The target is a bacterial protein kinase (the sequence may be one domain of it).

Target sequence: MVKRFRRMSESDINTIVADLDRWALGELGSKLTWAMLEERFGFSRQSLQAKSEIKAAYDNAKRSLSGGLVKSKDQATKEAKELQIEVERLKAELEAYKCKEKQWLRRWQQIAFHVRQKGMQMDSVDKILPEGVELPSHRDTSQILRPFDKEIPPSGRR

Starting binder sequence: LIELLRMLIPALRPLLATVREMFRQMDGADGDEDKQKVHERFQRPIRQQLARVQELERAIAAARS

Predicted complex (target, then binder):
């Protein structure tokens, strides 16, 4: 047993209280005992319990962990608002990428629209070609299909 | 409710990072065929990460009702 019963400083008290608050939020686990605090911080149970700030924080954490979240109304409201803001920020960026993906994918939708406007059926466009018909290269195909990536008419016309 | 919001953020961050990387690679690819290959390669990891986000969003909706 290596128990070092040095005098508890104000800094020690603040550190212990900060950890107890983390327990209250469930960040350090679901179990809290005085024995765990003794082992973690190296002070006796009597020393820890004698400090009113530590005793109050322990009782609050114990209450929170035993199935009830005990927070001031203001503290809970502030934390929930901050979390919601961060969630909305992340979702907004994700939605921007979804819109970019949708615009990139609409190329085939634009092709189908223009084919229909010319009175063609997609099954006419998608027919298997006779053997021996030479198809455009990948590069030529991209060039042929490029106008369908733009609004009708292109703004640079004339 | 707060606990679920805390879990949603670390689920959203990897999904967003994966989508950003997909578009970074697509922007660097030559031509539509190579962009389509990049896009297809990322769909499985995106679906997996999105499923976790959707599970958490359903739990949040249930907690609010």
């Amino acid at each position: 047993m290596v128990k070092r019963f040095r005098r508890m400083s104000e800094s020690d008290i603040n550190t212990i209280v900060a950890d107890l608050d983390r327990w209250a939020l469930g960040e350090l686990g679901s179990k809290l005992t005085w024995a765990m605090l003794e082992e973690r911080f190296g002070f006796s149970r009597q020393s820890l319990q004698a400090k009113s700030e530590i005793k109050a924080a322990y009782d609050n954490a114990k209450r929170s962990l035993s199935g009830g979240l005990v927070k001031s109304k203001d503290q809970a409201t502030k934390e929930a608002k901050e979390l919601q803001i961060e969630v909305e920020r992340l979702k907004a960026e994700l939605e921007a990428y979804k819109c970019k993906e949708k615009q990139w994918l609409r190329r085939w939708q634009q092709i189908a629209f223009h084919v229909r406007q010319k009175g063609m059926q997609m099954d006419s466009v998608d027919k298997i070609l006779p053997e021996g018909v030479e198809l455009p290269s990948h590069r030529d195909t991209s060039q042929i299909l490029r106008p369908f990536d733009k609004e009708i008419p292109p703004s640079g016309r004339r | 409710l707060i606990e679920l919001l805390r879990m949603l953020i670390p689920a959203l961050r990897p999904l967003l990072a994966t989508v950003r990387e997909m578009f970074r690679q697509m922007d660097g690819a030559d031509g539509d065929e190579d962009k389509q290959k990049v896009h297809e390669r990322f769909q499985r990891p995106i679906r997996q990460q999105l499923a976790r986000v959707q599970e958490l969003e359903r739990a949040i909706a249930a907690a609010r009702s």

Everything below, structures and effects alike, was computed: the complexes were predicted, and each change was judged on its predicted binding interface, not by experiment.

## Step 1: L12V, F23N, Q36I

The starting binder was the first parent, and L12V, F23N and Q36I were made on it together. Predicted affinity fell by a large margin, and the parent was kept. In the parent, L12 and F23 sat on the binder's first helix, L12 packing on the target's L90 and F23 on the target's Y97, K100 and E101. Q36, on the second helix, packed on the target's W104. The variant could not be placed with confidence, so its new contacts are unknown. One likely factor was N23, a smaller, polar side chain where an aromatic ring had packed, but the three mutations were not separated.

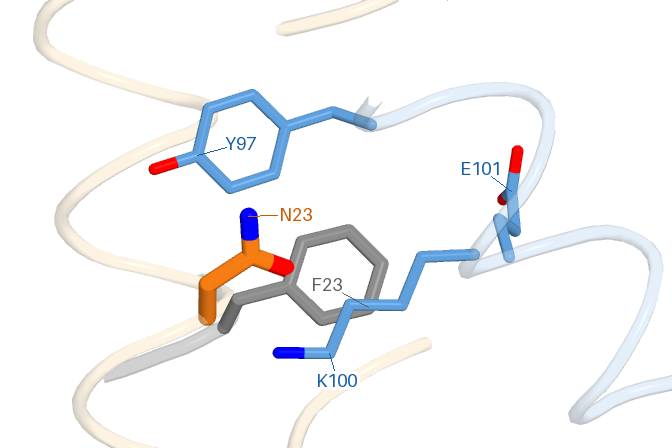
F23N, with the old side chain in gray, the new one in orange and target residues Y97, K100 and E101 in blue, the variant being laid onto the parent's pose. Here and below, any dashes link polar atoms that lie close in one sampled model; the text goes by what most predictions agree on, which may be fewer bonds.

## Step 2: R20S, F23M, E57A

R20S, F23M and E57A were combined on the same parent. Predicted affinity dropped steeply, and none was carried forward. R20 on helix 1 had formed a salt bridge with the target's E93 and packed on its Y97. E57 on helix 2 had formed another with the target's K91. F23 had packed on the target's Y97, K100 and E101. No reliable model of the variant's binding emerged. Serine and alanine carry no charge, so both salt bridges would have been lost, which probably contributed. The share due to F23M is unknown.

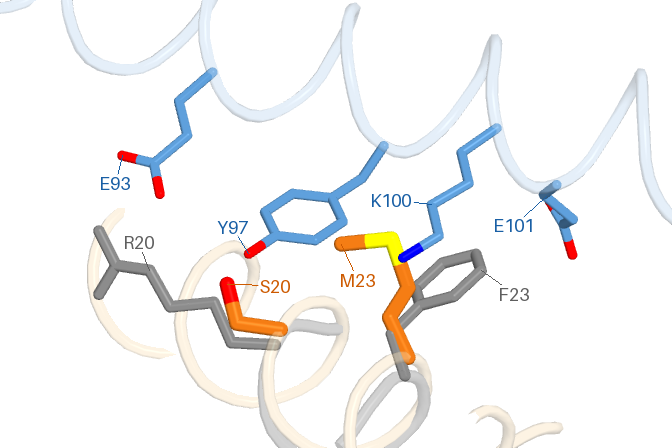
R20S and F23M near target residues E93, Y97, K100 and E101, with the variant laid onto the parent's pose.

## Step 3: I2Y, R6Y

This step placed two tyrosines near the start of helix 1, I2Y and R6Y. Predicted affinity fell, and the parent stayed. I2 had packed on the target's E79 and A80; Y2 kept both contacts, added packing on L83 and formed a hydrogen bond to E79. R6 had paired with E79 in a salt bridge and packed on L83, whereas Y6 kept only the L83 contact. The binder's Q36 also gained packing on the target's W108. The lost charge pair at E79 may have outweighed these gains, since tyrosine is neutral.

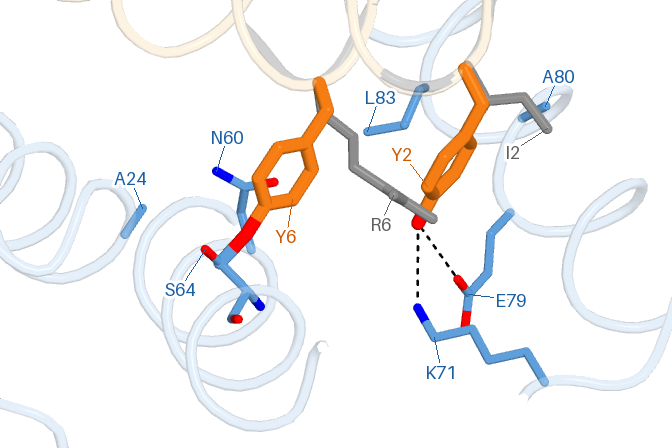
I2Y and R6Y near target residues E79, A80 and L83, with the parent binder laid onto the new pose.

## Step 4: G31S, H39Y

G31S, in the loop between the helices, was paired with H39Y on helix 2. Predicted affinity was essentially unchanged, and the parent was retained. Neither G31 nor S31 had a steady contact with the target. H39 had formed a hydrogen bond to the target's E101 and packed on E101 and W104, and Y39 did all of this too. Elsewhere, the binder's L16 gained packing on the target's L90, and its R52 a salt bridge with the target's E27. Histidine and tyrosine are both aromatic and polar, which may be why they were interchangeable here.

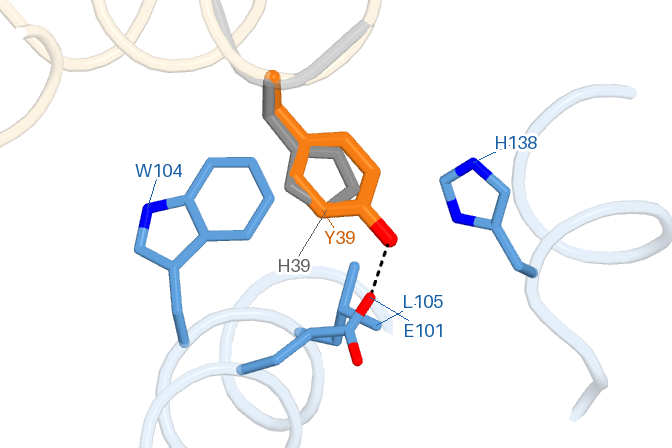
H39Y near target residues E101, W104 and L105, with the parent binder laid onto the new pose.

## Step 5: L12K, D27Q

L12K and D27Q, both on helix 1, were tried together. The result was a large fall in predicted affinity, so the parent was unchanged. L12 had packed on the target's L90, and D27 had formed a salt bridge with the target's K100. The variant's pose was too uncertain to read new contacts from it. Placing a charged lysine against a hydrophobic leucine was a probable cost. D27Q also removed a charge, and its separate effect cannot be judged.

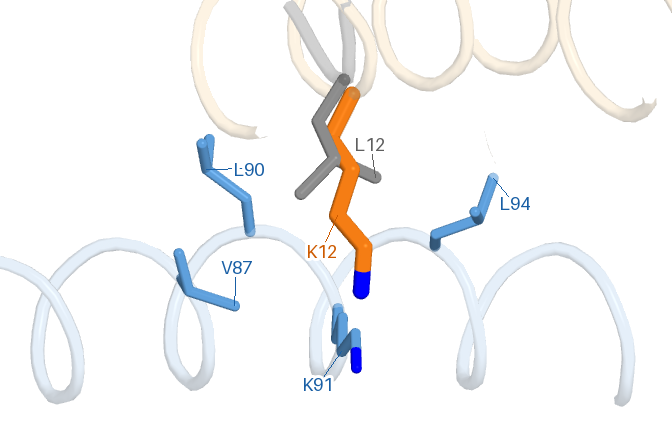
L12K near target residues V87, L90, K91 and L94, with the variant laid onto the parent's pose.

## Step 6: M26H, E33G

M26H, late in helix 1, and E33G, early in helix 2, came next. Predicted affinity declined, and the parent remained in place. M26 had packed on the target's W104, and H26 still did. Residue 33 had no steady target contact before or after. The contacts therefore do not explain the decline, nor do they show which mutation caused it.

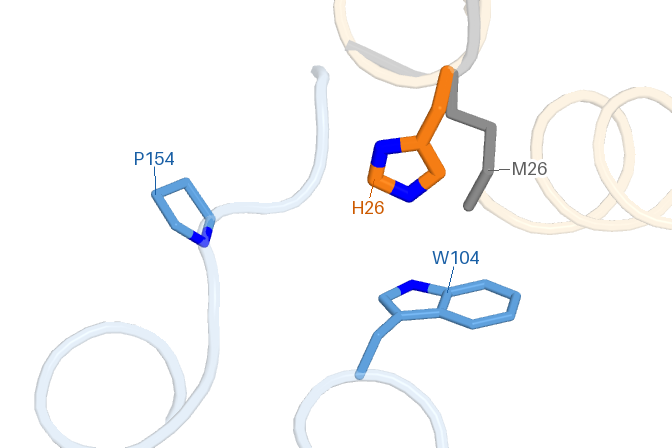
M26H near target residues W104 and P154, with the parent binder laid onto the new pose.

## Step 7: R13K, F23Y

R13K and F23Y were introduced together on helix 1. They lowered predicted affinity and were not kept. R13 had formed a salt bridge with the target's E86 and packed on L90; K13 kept the packing but not the salt bridge. F23 had packed on the target's Y97, K100 and E101. Y23 packed on Y97 and K100 only, while its side chain formed hydrogen bonds to the backbone of Y97 and E101. The binder's L12 gained packing on the target's K91. Losing the E86 salt bridge may have mattered most, though F23Y could have contributed.

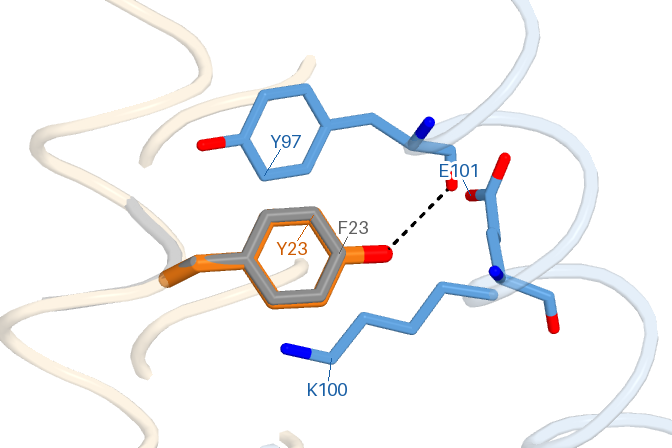
F23Y near target residues Y97, K100 and E101, with the parent binder laid onto the new pose.

## Step 8: I2V, I9F

I2V and I9F altered two hydrophobic positions on helix 1. Predicted affinity fell heavily, leaving the parent as it was. I2 had packed on the target's E79 and A80, and I9 on its L83, E86, V87 and L90. The prediction gave no trustworthy arrangement for the variant. Phenylalanine is bulkier than isoleucine and may have been too large for a site already in contact with four target residues. Any part played by I2V is unresolved.

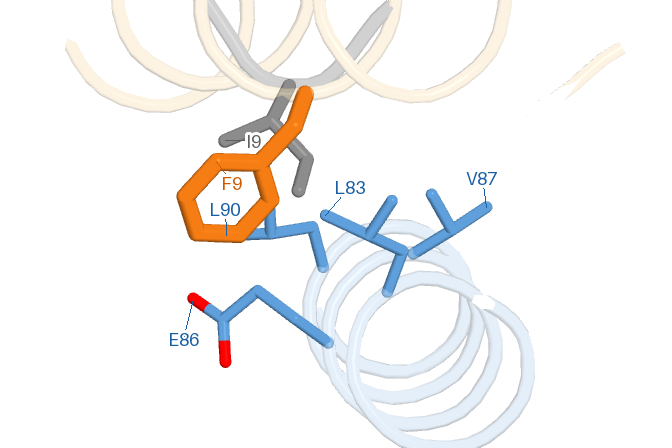
I9F near target residues L83, E86, V87 and L90, with the variant laid onto the parent's pose.

## Step 9: R6K, L12I, F23M

R6K, L12I and F23M were spread along helix 1. Predicted affinity again fell by a wide margin, and the parent stood. R6 had paired with the target's E79 and packed on L83, L12 had packed on L90, and F23 had packed on Y97, K100 and E101. How the variant would sit on the target was left unclear. All three replacements were conservative in charge or hydrophobicity, so the old contacts alone do not explain so large a loss.

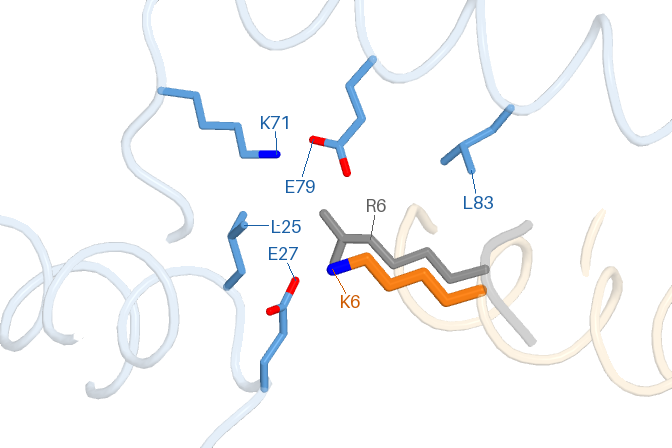
R6K near target residues E79 and L83, with the variant laid onto the parent's pose.

## Step 10: R6W, M26F

Here two aromatic residues entered helix 1, through R6W and M26F. Predicted affinity fell sharply, and the parent was not replaced. R6 had formed a salt bridge with the target's E79 and packed on L83, while M26 had packed on W104. With the variant's position unsettled, its contacts could not be described. Tryptophan is uncharged and cannot replace arginine's charge pair with E79, a plausible reason for part of the loss. The effect of M26F was not isolated.

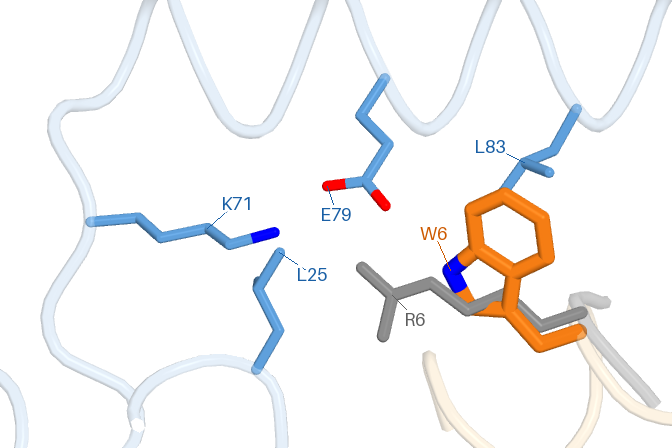
R6W near target residues E79 and L83, with the variant laid onto the parent's pose.

## Step 11: L8I, H39K

L8I on helix 1 was joined by H39K on helix 2. The pair greatly reduced predicted affinity, and the parent carried on. L8 had packed on the target's V87. H39 had formed a hydrogen bond to E101 and packed on E101 and W104. No dependable pose was available for comparison. Lysine could in principle attract the acidic E101, but it lacks the aromatic ring that had packed there, which may have counted against it. L8I may also have contributed.

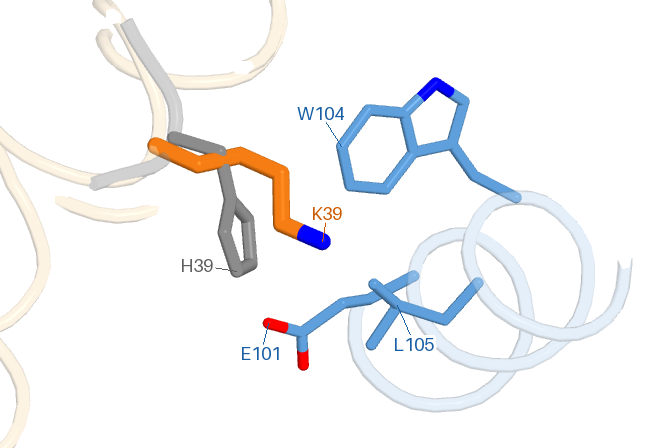
H39K near target residues E101, W104 and L105, with the variant laid onto the parent's pose.

## Step 12: I9V, G31S

I9V on helix 1 was combined with G31S in the loop. Predicted affinity rose, and both mutations passed into a new parent. I9 had packed on the target's L83, E86, V87 and L90, whereas V9 packed only on E86. Residue 31 still had no steady contact. The binder's L5 gained packing on A80 and its R52 a salt bridge with the target's E27, but I2 lost A80 and R6 lost L83. R6 also came close to the target's R63, which has the same charge. These mixed changes do not clearly account for the rise.

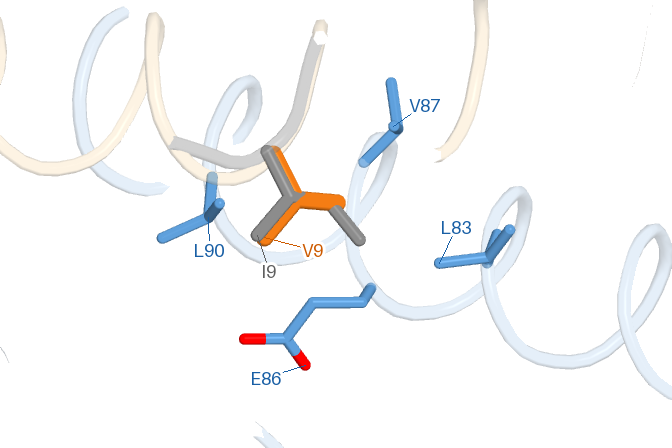
I9V near target residues L83, E86, V87 and L90, with the old binder laid onto the new pose.

## Step 13: L1M, G28A, E33F

Starting from the design with V9 and S31, this step added L1M, G28A and E33F. Predicted affinity rose again, and all three were carried forward. Residues 1 and 28 had no steady target contact before or after. E33, on helix 2, had none either, but F33 packed on the target's W108. The binder's Q36 also gained packing on W108, I2 regained A80, and R13 lost packing on D21. The new aromatic contact at W108 probably helped, though L1M and G28A were not tested apart from it.

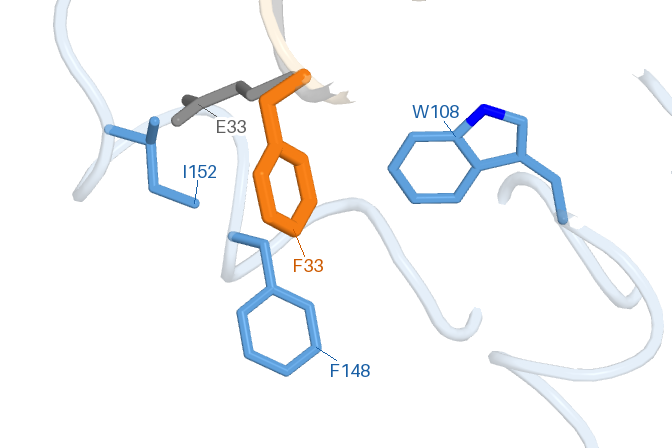
E33F near target residues W108, F148 and I152, with the old binder laid onto the new pose.

## Step 14: R20L, F33K

R20L and F33K were made on the parent that now carried F33. Predicted affinity fell, and neither was kept. R20 had formed a salt bridge with the target's E93 and packed on Y97; L20 kept only the Y97 packing. F33 had packed on W108, and K33 had no steady target contact. Loss of the charge pair at E93 was a likely cost, alongside the lost packing at W108, but their shares are unknown.

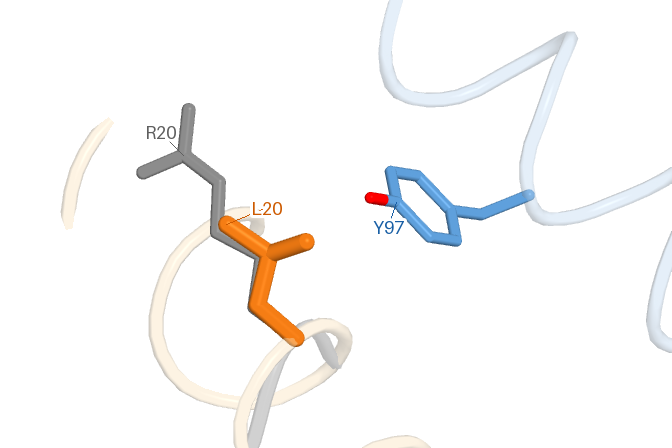
R20L near target residue Y97, with the old binder laid onto the new pose.

## Step 15: I2L, P10I, F23A

I2L, P10I and F23A changed three points on helix 1. Predicted affinity held about level, and the parent was retained. I2 had packed on the target's A76, E79 and A80; L2 packed on E79, A80 and L83. P10 had packed on D21, A24 and L25, but I10 had no steady contact. F23 had packed on Y97, K100 and E101, and the much smaller A23 kept only Y97. The binder's R6 gained packing on L83. Why these losses had so little net effect is not clear from the contacts.

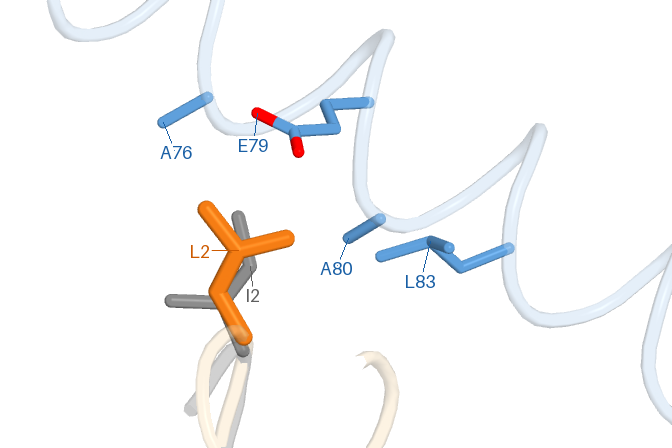
I2L near target residues A76, E79, A80 and L83, with the old binder laid onto the new pose.

## Step 16: R6S, M7A, K35L

R6S and M7A on helix 1 were combined with K35L on helix 2. Predicted affinity fell far, and the parent was left intact. R6 had formed a salt bridge with the target's E79, packed on N60 and R63 despite the like charge of R63, and made a hydrogen bond to N60 through its backbone. S6 was left with only a marginal contact to L83. M7 had packed on L25, and A7 had no steady contact. L35 still packed on W104, as K35 had, but Q36 lost W108. The short, neutral serine could not maintain the charge pair with E79, which probably contributed.

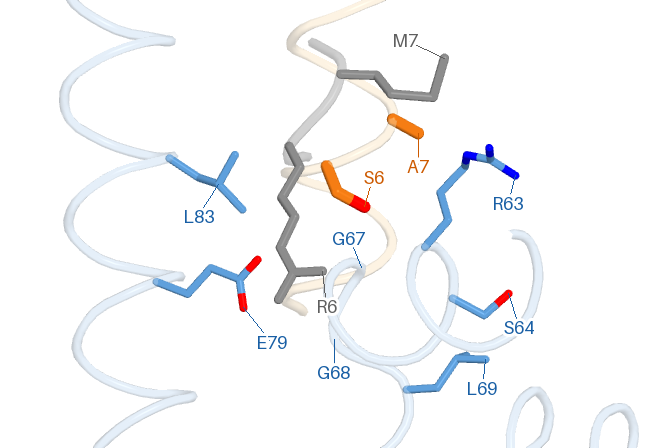
R6S and M7A near target residues R63, E79 and L83.

## Step 17: P10A, H39Y

P10A on helix 1 was paired with H39Y on helix 2. Predicted affinity increased, and the design with both mutations became the parent. P10 had packed on the target's D21, A24 and L25, while A10 had no steady contact. Y39 kept H39's hydrogen bond to E101 and its packing on E101 and W104, and added packing on L105. The binder's R6 gained L83 and L16 gained L90, but D27 lost its salt bridge with K100 and D32 its packing on W108. Tyrosine's larger ring may explain the L105 contact, but the contacts do not settle which mutation drove the rise.

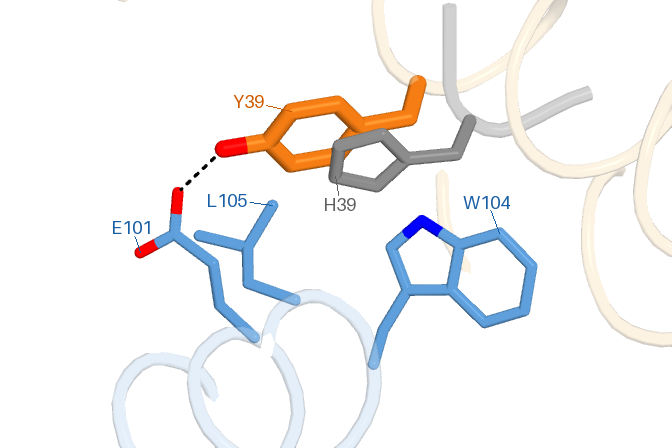
H39Y near target residues E101, W104 and L105.

## Step 18: V9I, V19I, D30P

V9I and V19I enlarged two helix 1 side chains, and D30P altered the loop. Predicted affinity barely moved, and the parent was kept. V9 had packed only on the target's E86, whereas I9 packed on L83, E86, V87 and L90. V19 and I19 both packed on Y97. D30 had no steady contact, and P30 came only lightly against S155. The binder's I2 gained L83, L12 lost V87, and R13 came close to the target's R89, which has the same charge. The added packing at position 9 brought no net gain, for reasons the contacts leave open.

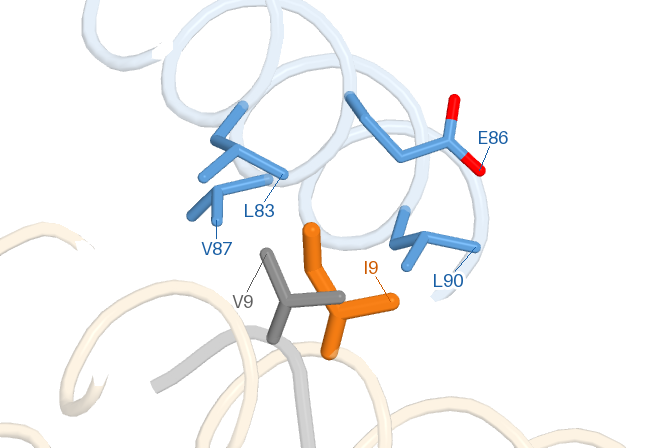
V9I near target residues L83, E86, V87 and L90.

## Step 19: L12R, E57N

L12R on helix 1 was combined with E57N on helix 2. Predicted affinity fell, and the parent was unchanged. L12 had packed on the target's V87 and L90. R12 packed on L90, K91 and L94, and its side chain formed a hydrogen bond to the backbone of V87. E57 had formed a salt bridge with K91, but N57 had no steady contact. The binder's L16 lost L90, and its R20 came close to the target's like-charged R89. Adding a positive charge beside K91 while removing the negative charge that had paired with it was probably unfavorable.

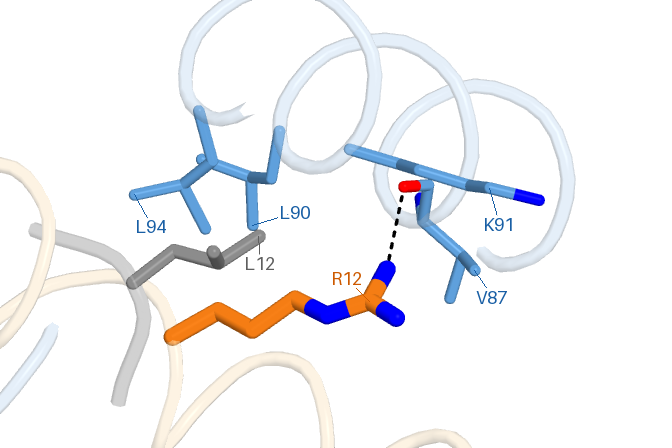
L12R near target residues V87, L90, K91 and L94.

## The best design

The parent from step 17 was the best design overall, with predicted affinity far above that of the starting binder. It combined L1M, I9V, P10A, G28A, G31S, E33F and H39Y.

Final binder sequence: MIELLRMLVAALRPLLATVREMFRQMDAADSDFDKQKVYERFQRPIRQQLARVQELERAIAAARS

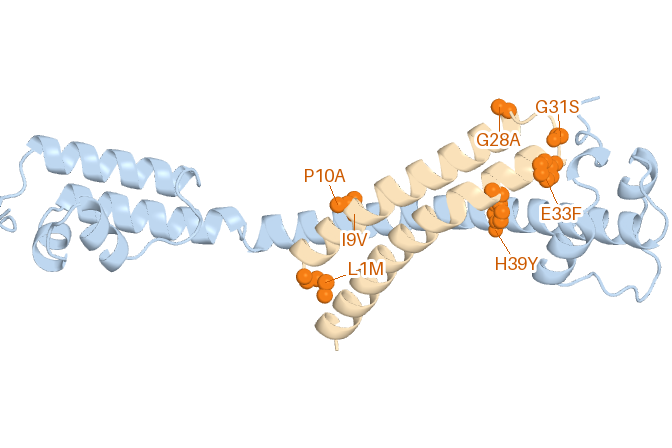
The whole final complex, with the target in pale blue, the binder in pale orange and the side chains that differ from the start shown as orange spheres.

## What this target wants from a binder

The predictions favor a first helix that pairs hydrophobic side chains with the target's L83, V87, L90, L94 and Y97, and arginines with its acidic residues. In the best design, L5, L8, L12, L15, L16 and V19 supplied much of the hydrophobic surface. R6, R13 and R20 formed salt bridges with E79, E86 and E93. Every mutation tried at these three arginines accompanied a fall in predicted affinity, although always alongside other changes.

Leucine is the safest choice at position 12, since valine, isoleucine, lysine and arginine all appeared in weaker designs, again never alone. Position 9 tolerated valine or isoleucine, while phenylalanine came with a large loss. At position 23, phenylalanine made broad contacts, but the level result with F23A in step 15 means it should not be called essential.

On the second helix, the predictions favor an aromatic, polar residue at position 39, beside E101 and W104: tyrosine matched or accompanied gains, while lysine came with a large loss. Phenylalanine at position 33 is also favored, near W108 and D149. Keeping E57 opposite K91 is prudent, as both designs without it were predicted to be weaker.

The main things to avoid are losing the arginine charge pairs, placing a positive charge at position 12, and counting contacts as if each were a gain. Several improvements came with lost contacts, and most mutations were tested in company, so these preferences remain provisional.